The binder covered a patch of helix and strand on a helix-turn-helix domain-containing protein from Arthrobacter. A methionine and a tyrosine stood out from one target helix among lysine and arginine side chains, and the neighboring strand and loop added another tyrosine and more positive charge.

The target sequence: MPLANVPTPYLTIAEVAEGLRVSKMTVYRLVRTHALASMRFGKSYRISEQAVEDYLGRTSVSAEPCAASSLDFPTDF

The starting binder, a helical minibinder of 88 residues: SMMARKAIRIAERNAKKFAKEVGSKEEGDFAAGMMVNAIEEALAKTDSERDFVRELVSFLDEMAREMPGYASFARNYKRDLKKEFNYQ

The two are predicted to dock like this:
């Protein structure tokens, strides 16, 4: 059963940064641009595991992020 | 924690100023939220007020460098933080 971590469904900014191997500032930028869904728990930001998986799904399978996106059309994902 | 409460109050004050400066309550709220997370992290990893303030200053320097649109907020927060905590 592919479980999100049921006892702790939300991650801190630091945990997400570690998991994605990016800086906390990069995670904050993703949150600010709405590329990574977040919610506030009290006054802190928290990010669900589902939001991380959704983000990764977009960056790994969505439109190839090549600068010349109009014609570069490899069918491999 | 008294030092966390003081740091949060500084964040709220500077977030309101920032919101007015940039014309966006959302940007002010986001800046405040970043500082609340940073305060929680600094509390968890430091054992003294001096180290707590040092961690926040480091975070603010990183914010100003990595997110230039928040540089004025970071600069003003750092100024207030150093003043109110008597940090050099």
């Amino acid at each position: 059963m592919p479980l999100a971590n049921v006892p702790t469904p939300y991650l801190t900014i630091a945990e997400v940064a570690e998991g994605l191997r990016v800086s906390k500032m990069t995670v904050y930028r993703l949150v600010r641009t709405h590329a990574l869904a977040s919610m506030r728990f009290g006054k802190s930001y928290r990010i669900s595991e589902q939001a991380v998986e959704d983000y990764l799904g977009r960056t790994s399978v969505s439109a190839e992020p090549c600068a010349a996106s109009s014609l570069d059309f490899p069918t491999d994902f | 924690s008294m030092m966390a409460r003081k740091a949060i109050r500084i964040a709220e004050r500077n977030a309101k100023k920032f919101a007015k400066e940039v014309g966006s309550k959302e940007e002010g709220d986001f800046a405040a939220g970043m500082m609340v997370n940073a305060i929680e992290e600094a509390l968890a990893k430091t054992d003294s007020e001096r180290d707590f303030v040092r961690e926040l200053v480091s975070f603010l320097d990183e914010m100003a460098r990595e997110m230039p649109g928040y540089a004025s907020f970071a600069r003003n927060y750092k100024r207030d933080l150093k003043k109110e905590f008597n940090y050099q």

Every structure and every change in binding described here was predicted by computation, and none was measured. Each candidate was made from the best design so far, called the parent, and compared with it.

The first candidate carried two swaps, G to D at position 33 in the binder's second helix and G to E at position 69 in a loop. G33 had only grazed target K43 and Y45, and G69 had no steady partner. The pair was computed to be favorable and became the parent. D33 lay against target R40 and Y45 and formed a salt bridge with R40, while E69 found no lasting contact. The new charge pair was a plausible reason, although the swaps were not tested apart.

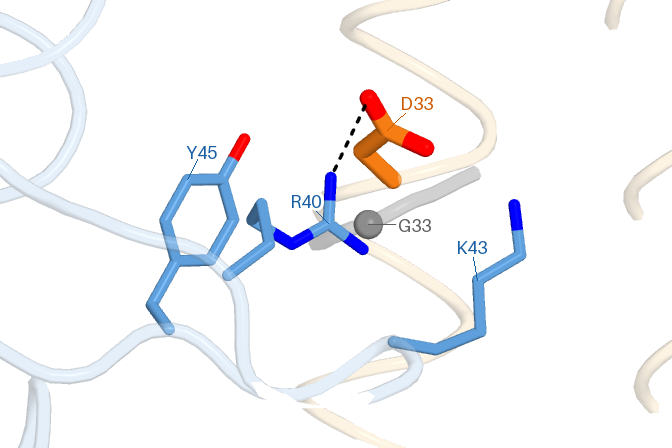
G to D at position 33 near target R40, K43 and Y45, with the old side chain gray, the new one orange and target residues blue. The close-ups each come from a single predicted structure, whose polar contacts are dashed; the text counts only contacts that most of the models share.

Next came E to R at position 41, also in the second helix, where the glutamate had formed a salt bridge with target K24. By the score, this was far inferior. The binder could no longer be placed with confidence, probably because the swap set a positive charge opposite a lysine.

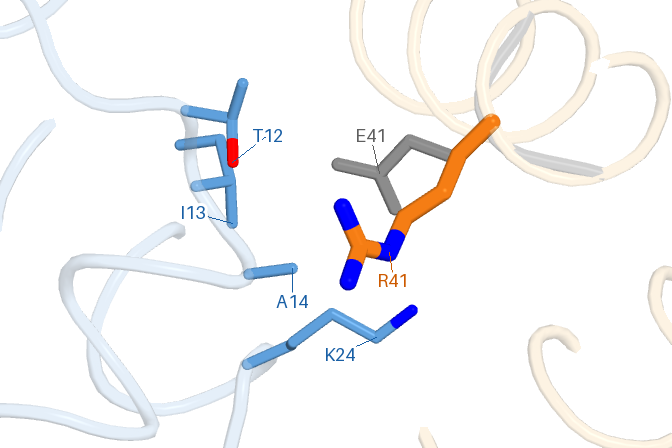
E to R at position 41, laid onto the parent's pose, with target T12, I13, A14 and K24.

The third candidate combined F to Y at position 30 with E to M at position 40. Binder F30 had rested against target Y28 and R32, and binder E40 had hydrogen-bonded to target S44. The change was computed to be strongly unfavorable. Y30 reached more neighbors and bonded to the backbone of Y28, but M40 held nothing, and D33 lay less closely against target R40. Extra contacts did not guarantee a better design: burying a hydroxyl or losing the S44 bond may have cost more.

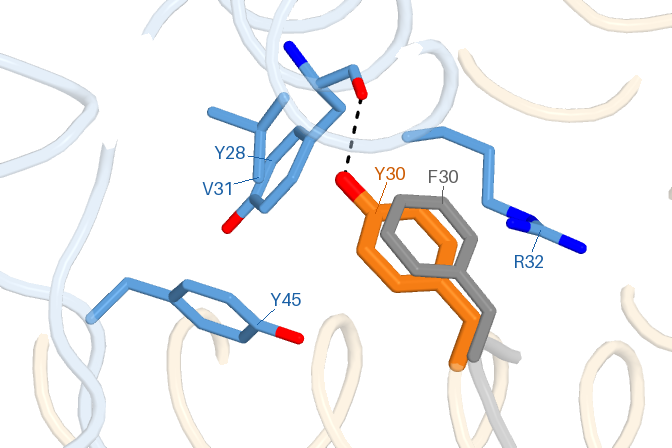
F to Y at position 30, with target Y28, V31, R32 and Y45.

E to K at position 40 was then paired with F to Q at position 59, in the third helix. The glutamate had bonded to target S44, and the phenylalanine had leaned on target M25 and Y28. This candidate was far inferior by the score and had no reliable pose. Either adding a lysine near a basic surface or making a hydrophobic contact polar could have been responsible.

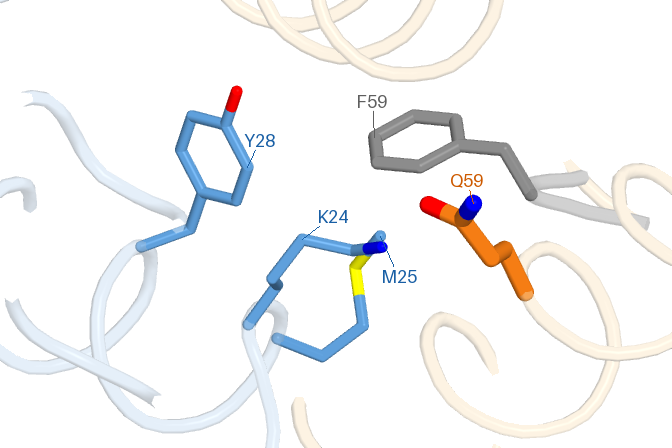
F to Q at position 59, with target K24, M25 and Y28.

Another candidate joined F to Y at position 30 to M to F at position 34. Both original residues had touched target Y28, and F30 also met R32. The computed effect was very unfavorable, and the docking was uncertain. A rigid ring in place of a flexible methionine may have crowded Y28, though Y30, shared with an earlier loss, was also suspect.

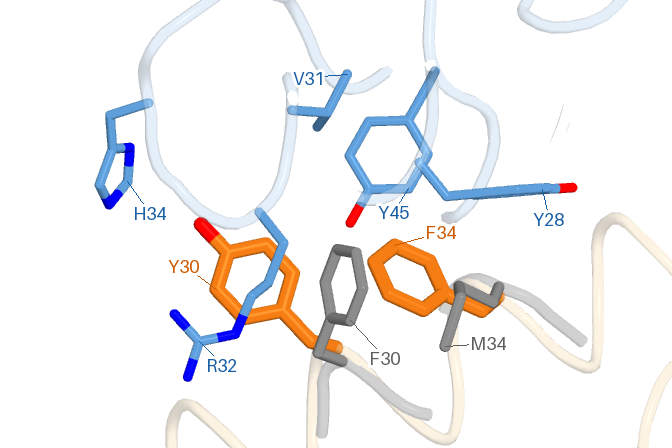
F to Y at position 30 and M to F at position 34, with target Y28, V31, R32 and Y45.

In the third helix, F to Q at position 59 was combined with M to F at position 63. Both old side chains had covered target M25, with F59 extending to Y28. The result was much inferior by the score, and no trustworthy pose emerged. Both candidates with Q59 had now lost their pose, which suggested, without proving, a need for a hydrophobic side chain there.

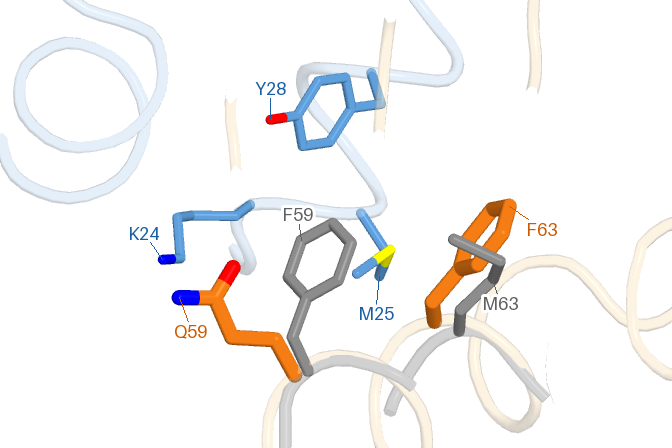
F to Q at position 59 and M to F at position 63, laid onto the parent's pose, with target K24, M25 and Y28.

The following swaps were M to Q at position 63 and M to F at position 67, in the loop after that helix. M63 had touched target M25, and M67 had touched M25 and R29. They were computed to be about neutral, so the parent stayed. Q63 still met M25, F67 lay against Y28, R29 and R32, and binder Y70 gained a hydrogen bond to R32. Either both positions were tolerant or their effects canceled.

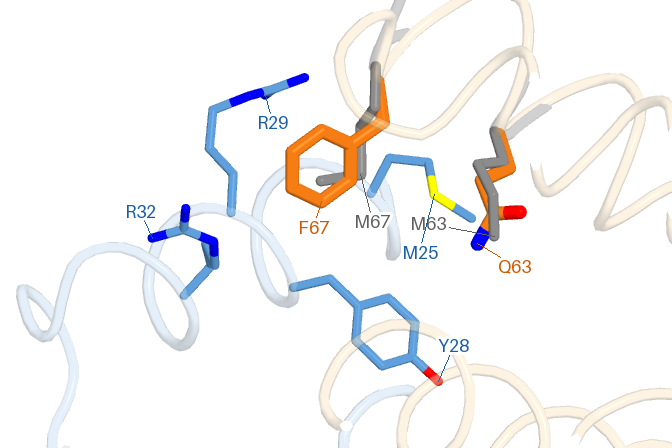
M to Q at position 63 and M to F at position 67, with target M25, Y28, R29 and R32.

D to Y at position 33 came together with E to T at position 41. The old acids had formed salt bridges with target R40 and K24, respectively. The candidate proved inferior by the score. Y33 settled against target Y28, S44 and Y45, and T41 hydrogen-bonded to K24, but the pose shifted and binder N37 lost its bond to Y28. Neutral contacts apparently did not make up for the charge pairs.

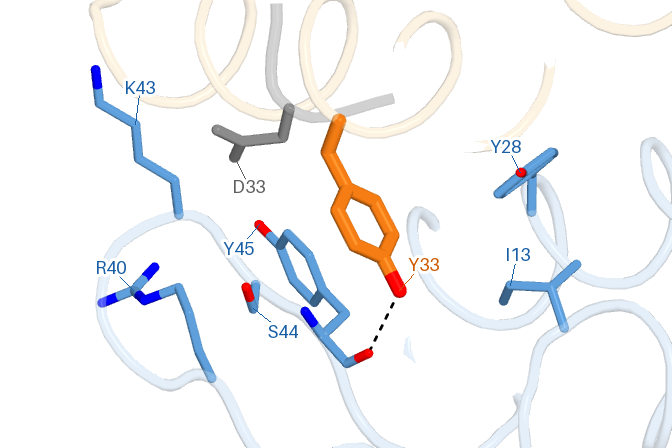
D to Y at position 33, with target Y28, R40, K43, S44 and Y45.

The next candidate had I to Y at position 8, in the first helix, and M to A at position 35, in the second. Neither old residue had touched the target steadily. This pair was computed to be favorable, and both swaps passed into the new parent. Y8 reached target K43, A35 made no steady contact, and binder Y70 gained a hydrogen bond to R32. An aromatic ring can lie along a lysine's hydrocarbon stem, which may have helped.

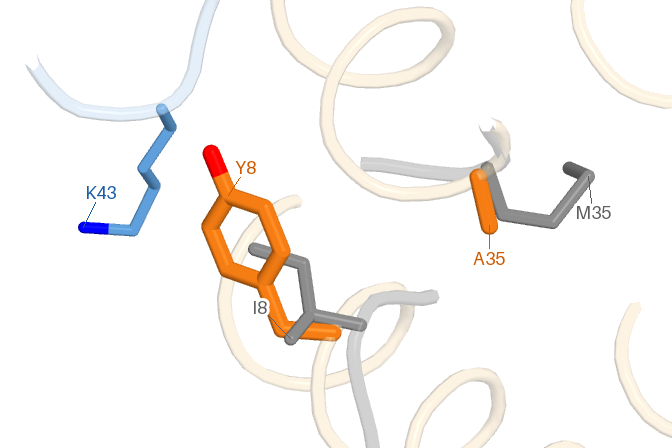
I to Y at position 8 and M to A at position 35, with target K43.

E to D at position 27, in the second helix, was tried with E to R at position 66, in the third. E27 had formed a salt bridge with target R32. E66 had bonded to target S23, touched M25 and made a backbone hydrogen bond with R29. The score marked this candidate as far inferior. D27 kept its salt bridge, whereas R66 lost the bonds to S23 and R29 and bonded to the backbone of target F77. Reversing the charge beside a basic helix seemed the likelier cause.

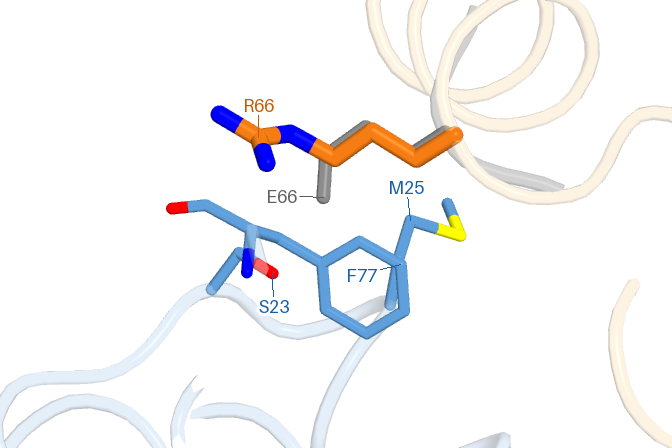
E to R at position 66, with target S23, M25 and F77.

A single swap, Y to L at position 8, replaced the ring that lay against target K43. It was computed to be unfavorable. Leucine scarcely reached the lysine, much like the original isoleucine, supporting the idea that the tyrosine itself contributed.

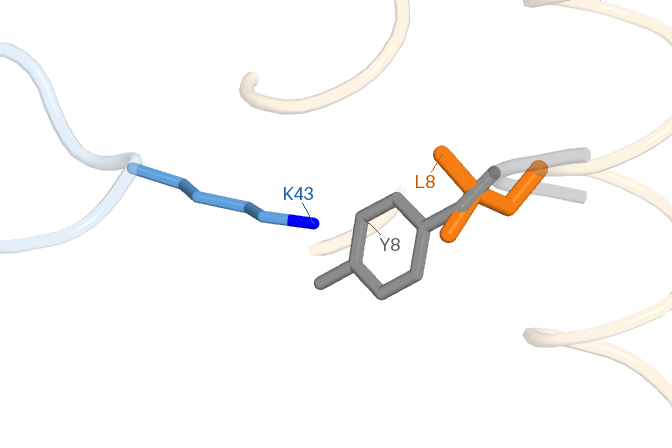
Y to L at position 8, with target K43.

F to P at position 30 was also tested alone, changing the residue that rested on target Y28 and R32. It was far inferior by the score. P30 touched only R32, and binder E27 lost its salt bridge to that arginine, although E69 gained one. Proline removed the aromatic surface and probably strained the helix, since it lacks a backbone hydrogen to donate.

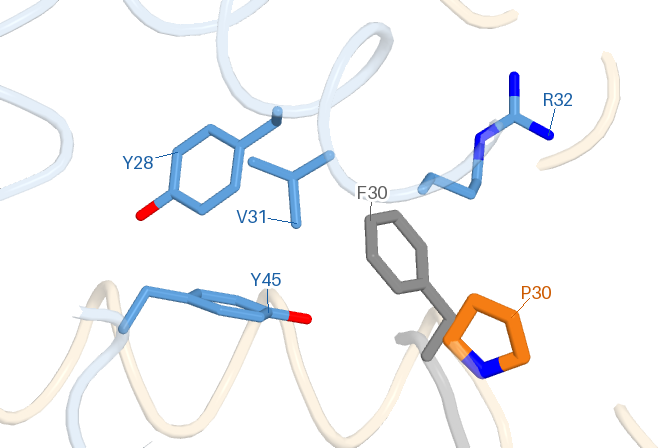
F to P at position 30, with target Y28, V31, R32 and Y45.

Then came V to A at position 36, where the valine in the second helix had touched target K43. The swap was computed to be favorable and was carried forward. Alanine still touched K43, so the contacts did not explain the gain. It may have eased crowding, and it generally suits a helix better than valine does.

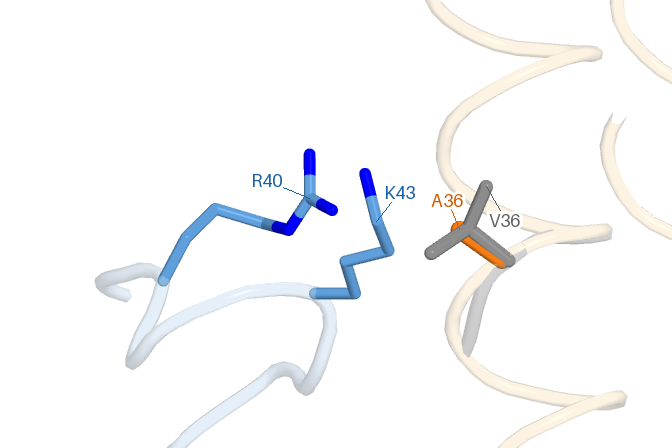
V to A at position 36, with target R40 and K43.

D to G at position 33 was combined with E to D at position 41. D33 had met target R40 and Y45, and E41 had paired with K24. By the score, the result was inferior. D41 kept its salt bridge, but G33 only brushed the target, and binder E26 and N37 lost their links to R32 and Y28, respectively. The missing bridge to R40 was a likely cost, though the shorter acid could have contributed.

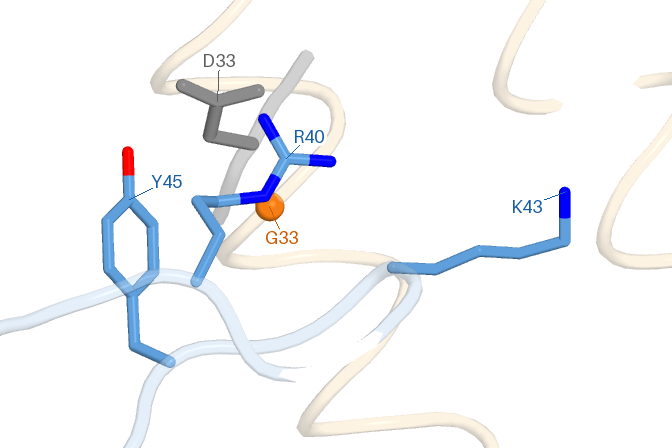
D to G at position 33, with target R40, K43 and Y45.

Y to F at position 8 was paired with D to S at position 33. The tyrosine had lain along target K43, and the aspartate had engaged R40 and Y45. Together they were computed to be highly unfavorable. F8 still met K43, while S33 touched only Y45. Every candidate that gave up D33 had fared worse, pointing to its salt bridge, though each also carried another swap.

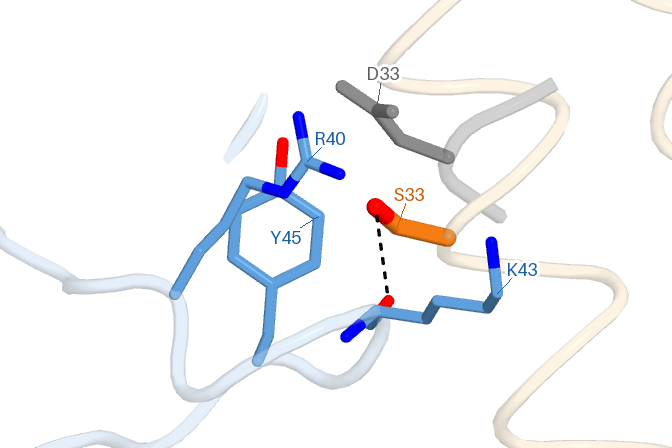
D to S at position 33, with target R40, K43 and Y45.

E to D at position 27 returned, now with S to G at position 48, in a loop. E27 had paired with target R32, and S48 had no steady contact. The score was essentially unchanged, and the parent was retained. D27 preserved the salt bridge and G48 gained no partner. The shorter acid seemed acceptable, casting more suspicion on R66 for the earlier loss.

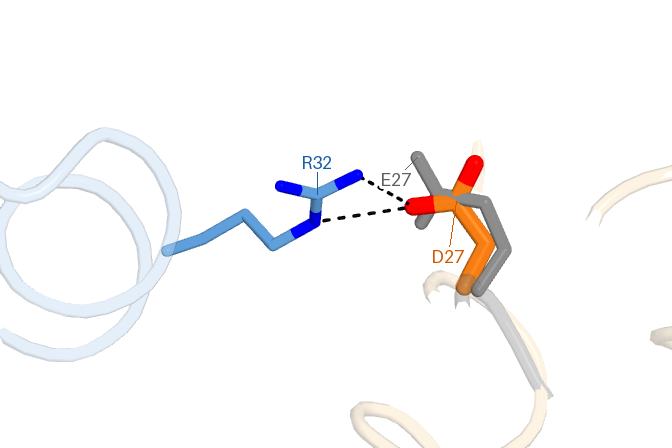
E to D at position 27, with target R32.

The next pair was N to Q at position 37, in the second helix, and E to Y at position 66. N37 had hydrogen-bonded to target Y28 and the backbone of Y45, and its own backbone had bonded to that of K43. E66 had engaged target S23, M25 and R29. The computed change was sharply unfavorable. Q37 retained only Y28 as a partner, and Y66 lost the bond to S23. Even a slightly longer amide may have been too long to fit against the strand.

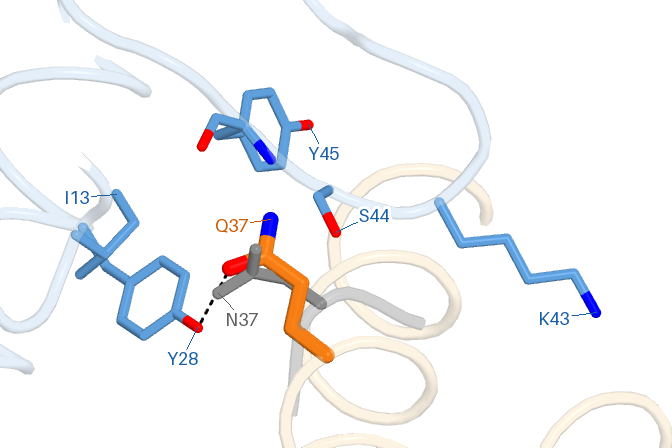
N to Q at position 37, with target Y28, K43, S44 and Y45.

E to V at position 62, in the third helix, accompanied E to M at position 66. Both glutamates had touched target M25, and E66 had also bonded to S23 and R29. This candidate was far inferior by the score. Both replacements still met M25, and the backbone bond to R29 survived, but the S23 bond was gone. That loss, and the removal of negative charge near a basic surface, probably outweighed any hydrophobic benefit.

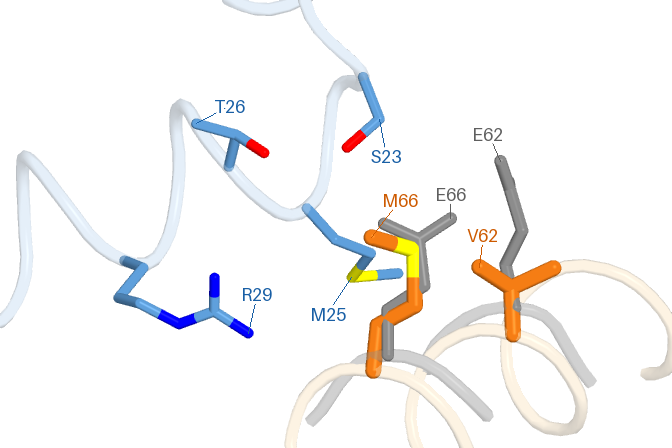
E to V at position 62 and E to M at position 66, with target S23, M25, T26 and R29.

N to W at position 37 changed the residue that linked target Y28, K43 and Y45. On its own, it was computed to be strongly unfavorable. No dependable pose remained, presumably because the bulky ring could neither fit the space nor reproduce the asparagine's hydrogen bonds.

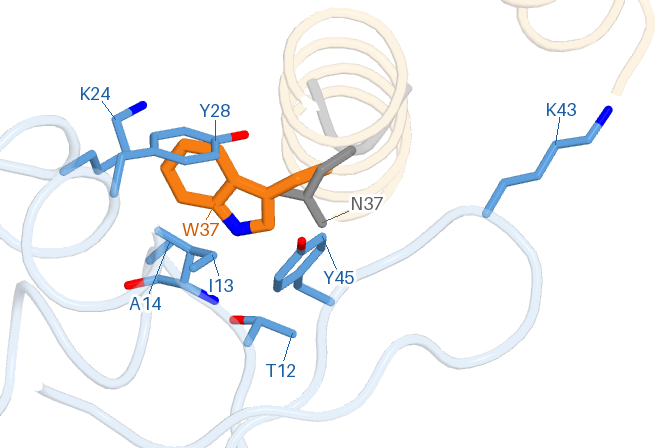
N to W at position 37, with target K24, Y28, K43 and Y45.

The best design overall was the candidate that introduced V to A at position 36. It also carried I to Y at position 8, G to D at position 33, M to A at position 35 and G to E at position 69. It was far superior to the start by the score and had a confidently predicted interface, in which E69 now formed a salt bridge with target R29.

Its sequence: SMMARKAYRIAERNAKKFAKEVGSKEEGDFAADMAANAIEEALAKTDSERDFVRELVSFLDEMAREMPEYASFARNYKRDLKKEFNYQ

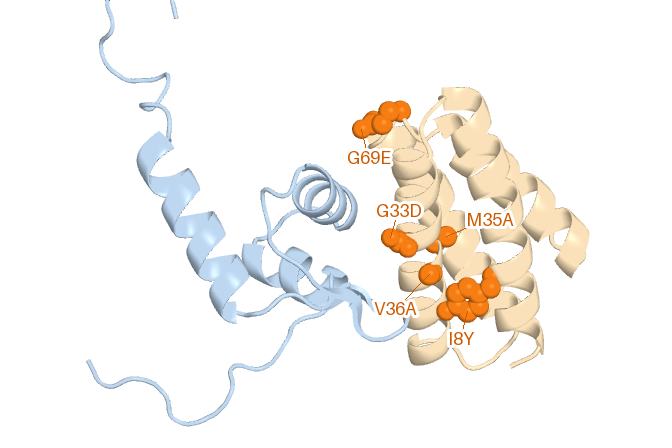
The whole final complex, with the target pale blue, the binder pale orange and side chains that differ from the start as orange spheres.

For this target, the predictions favored a hydrophobic center ringed by acids. Binder F30, M34, F59, M63 and M67 covered target M25 and Y28, with some apparent latitude at positions 63 and 67. Around them, D33 paired with target R40, E41 with K24, and E26 and an acid at position 27 with R32, while E66 bonded to S23. Toward the target's strand and loop, the predictions favored a compact asparagine at position 37 for its hydrogen bonds, and a tyrosine at position 8 and a small alanine at position 36 beside K43. They weighed most directly against arginine at position 41, proline at position 30 and tryptophan at position 37. Paired swaps also argued, less conclusively, against tyrosine at position 30, glutamine at position 59 and giving up the acids at positions 33, 40 and 66.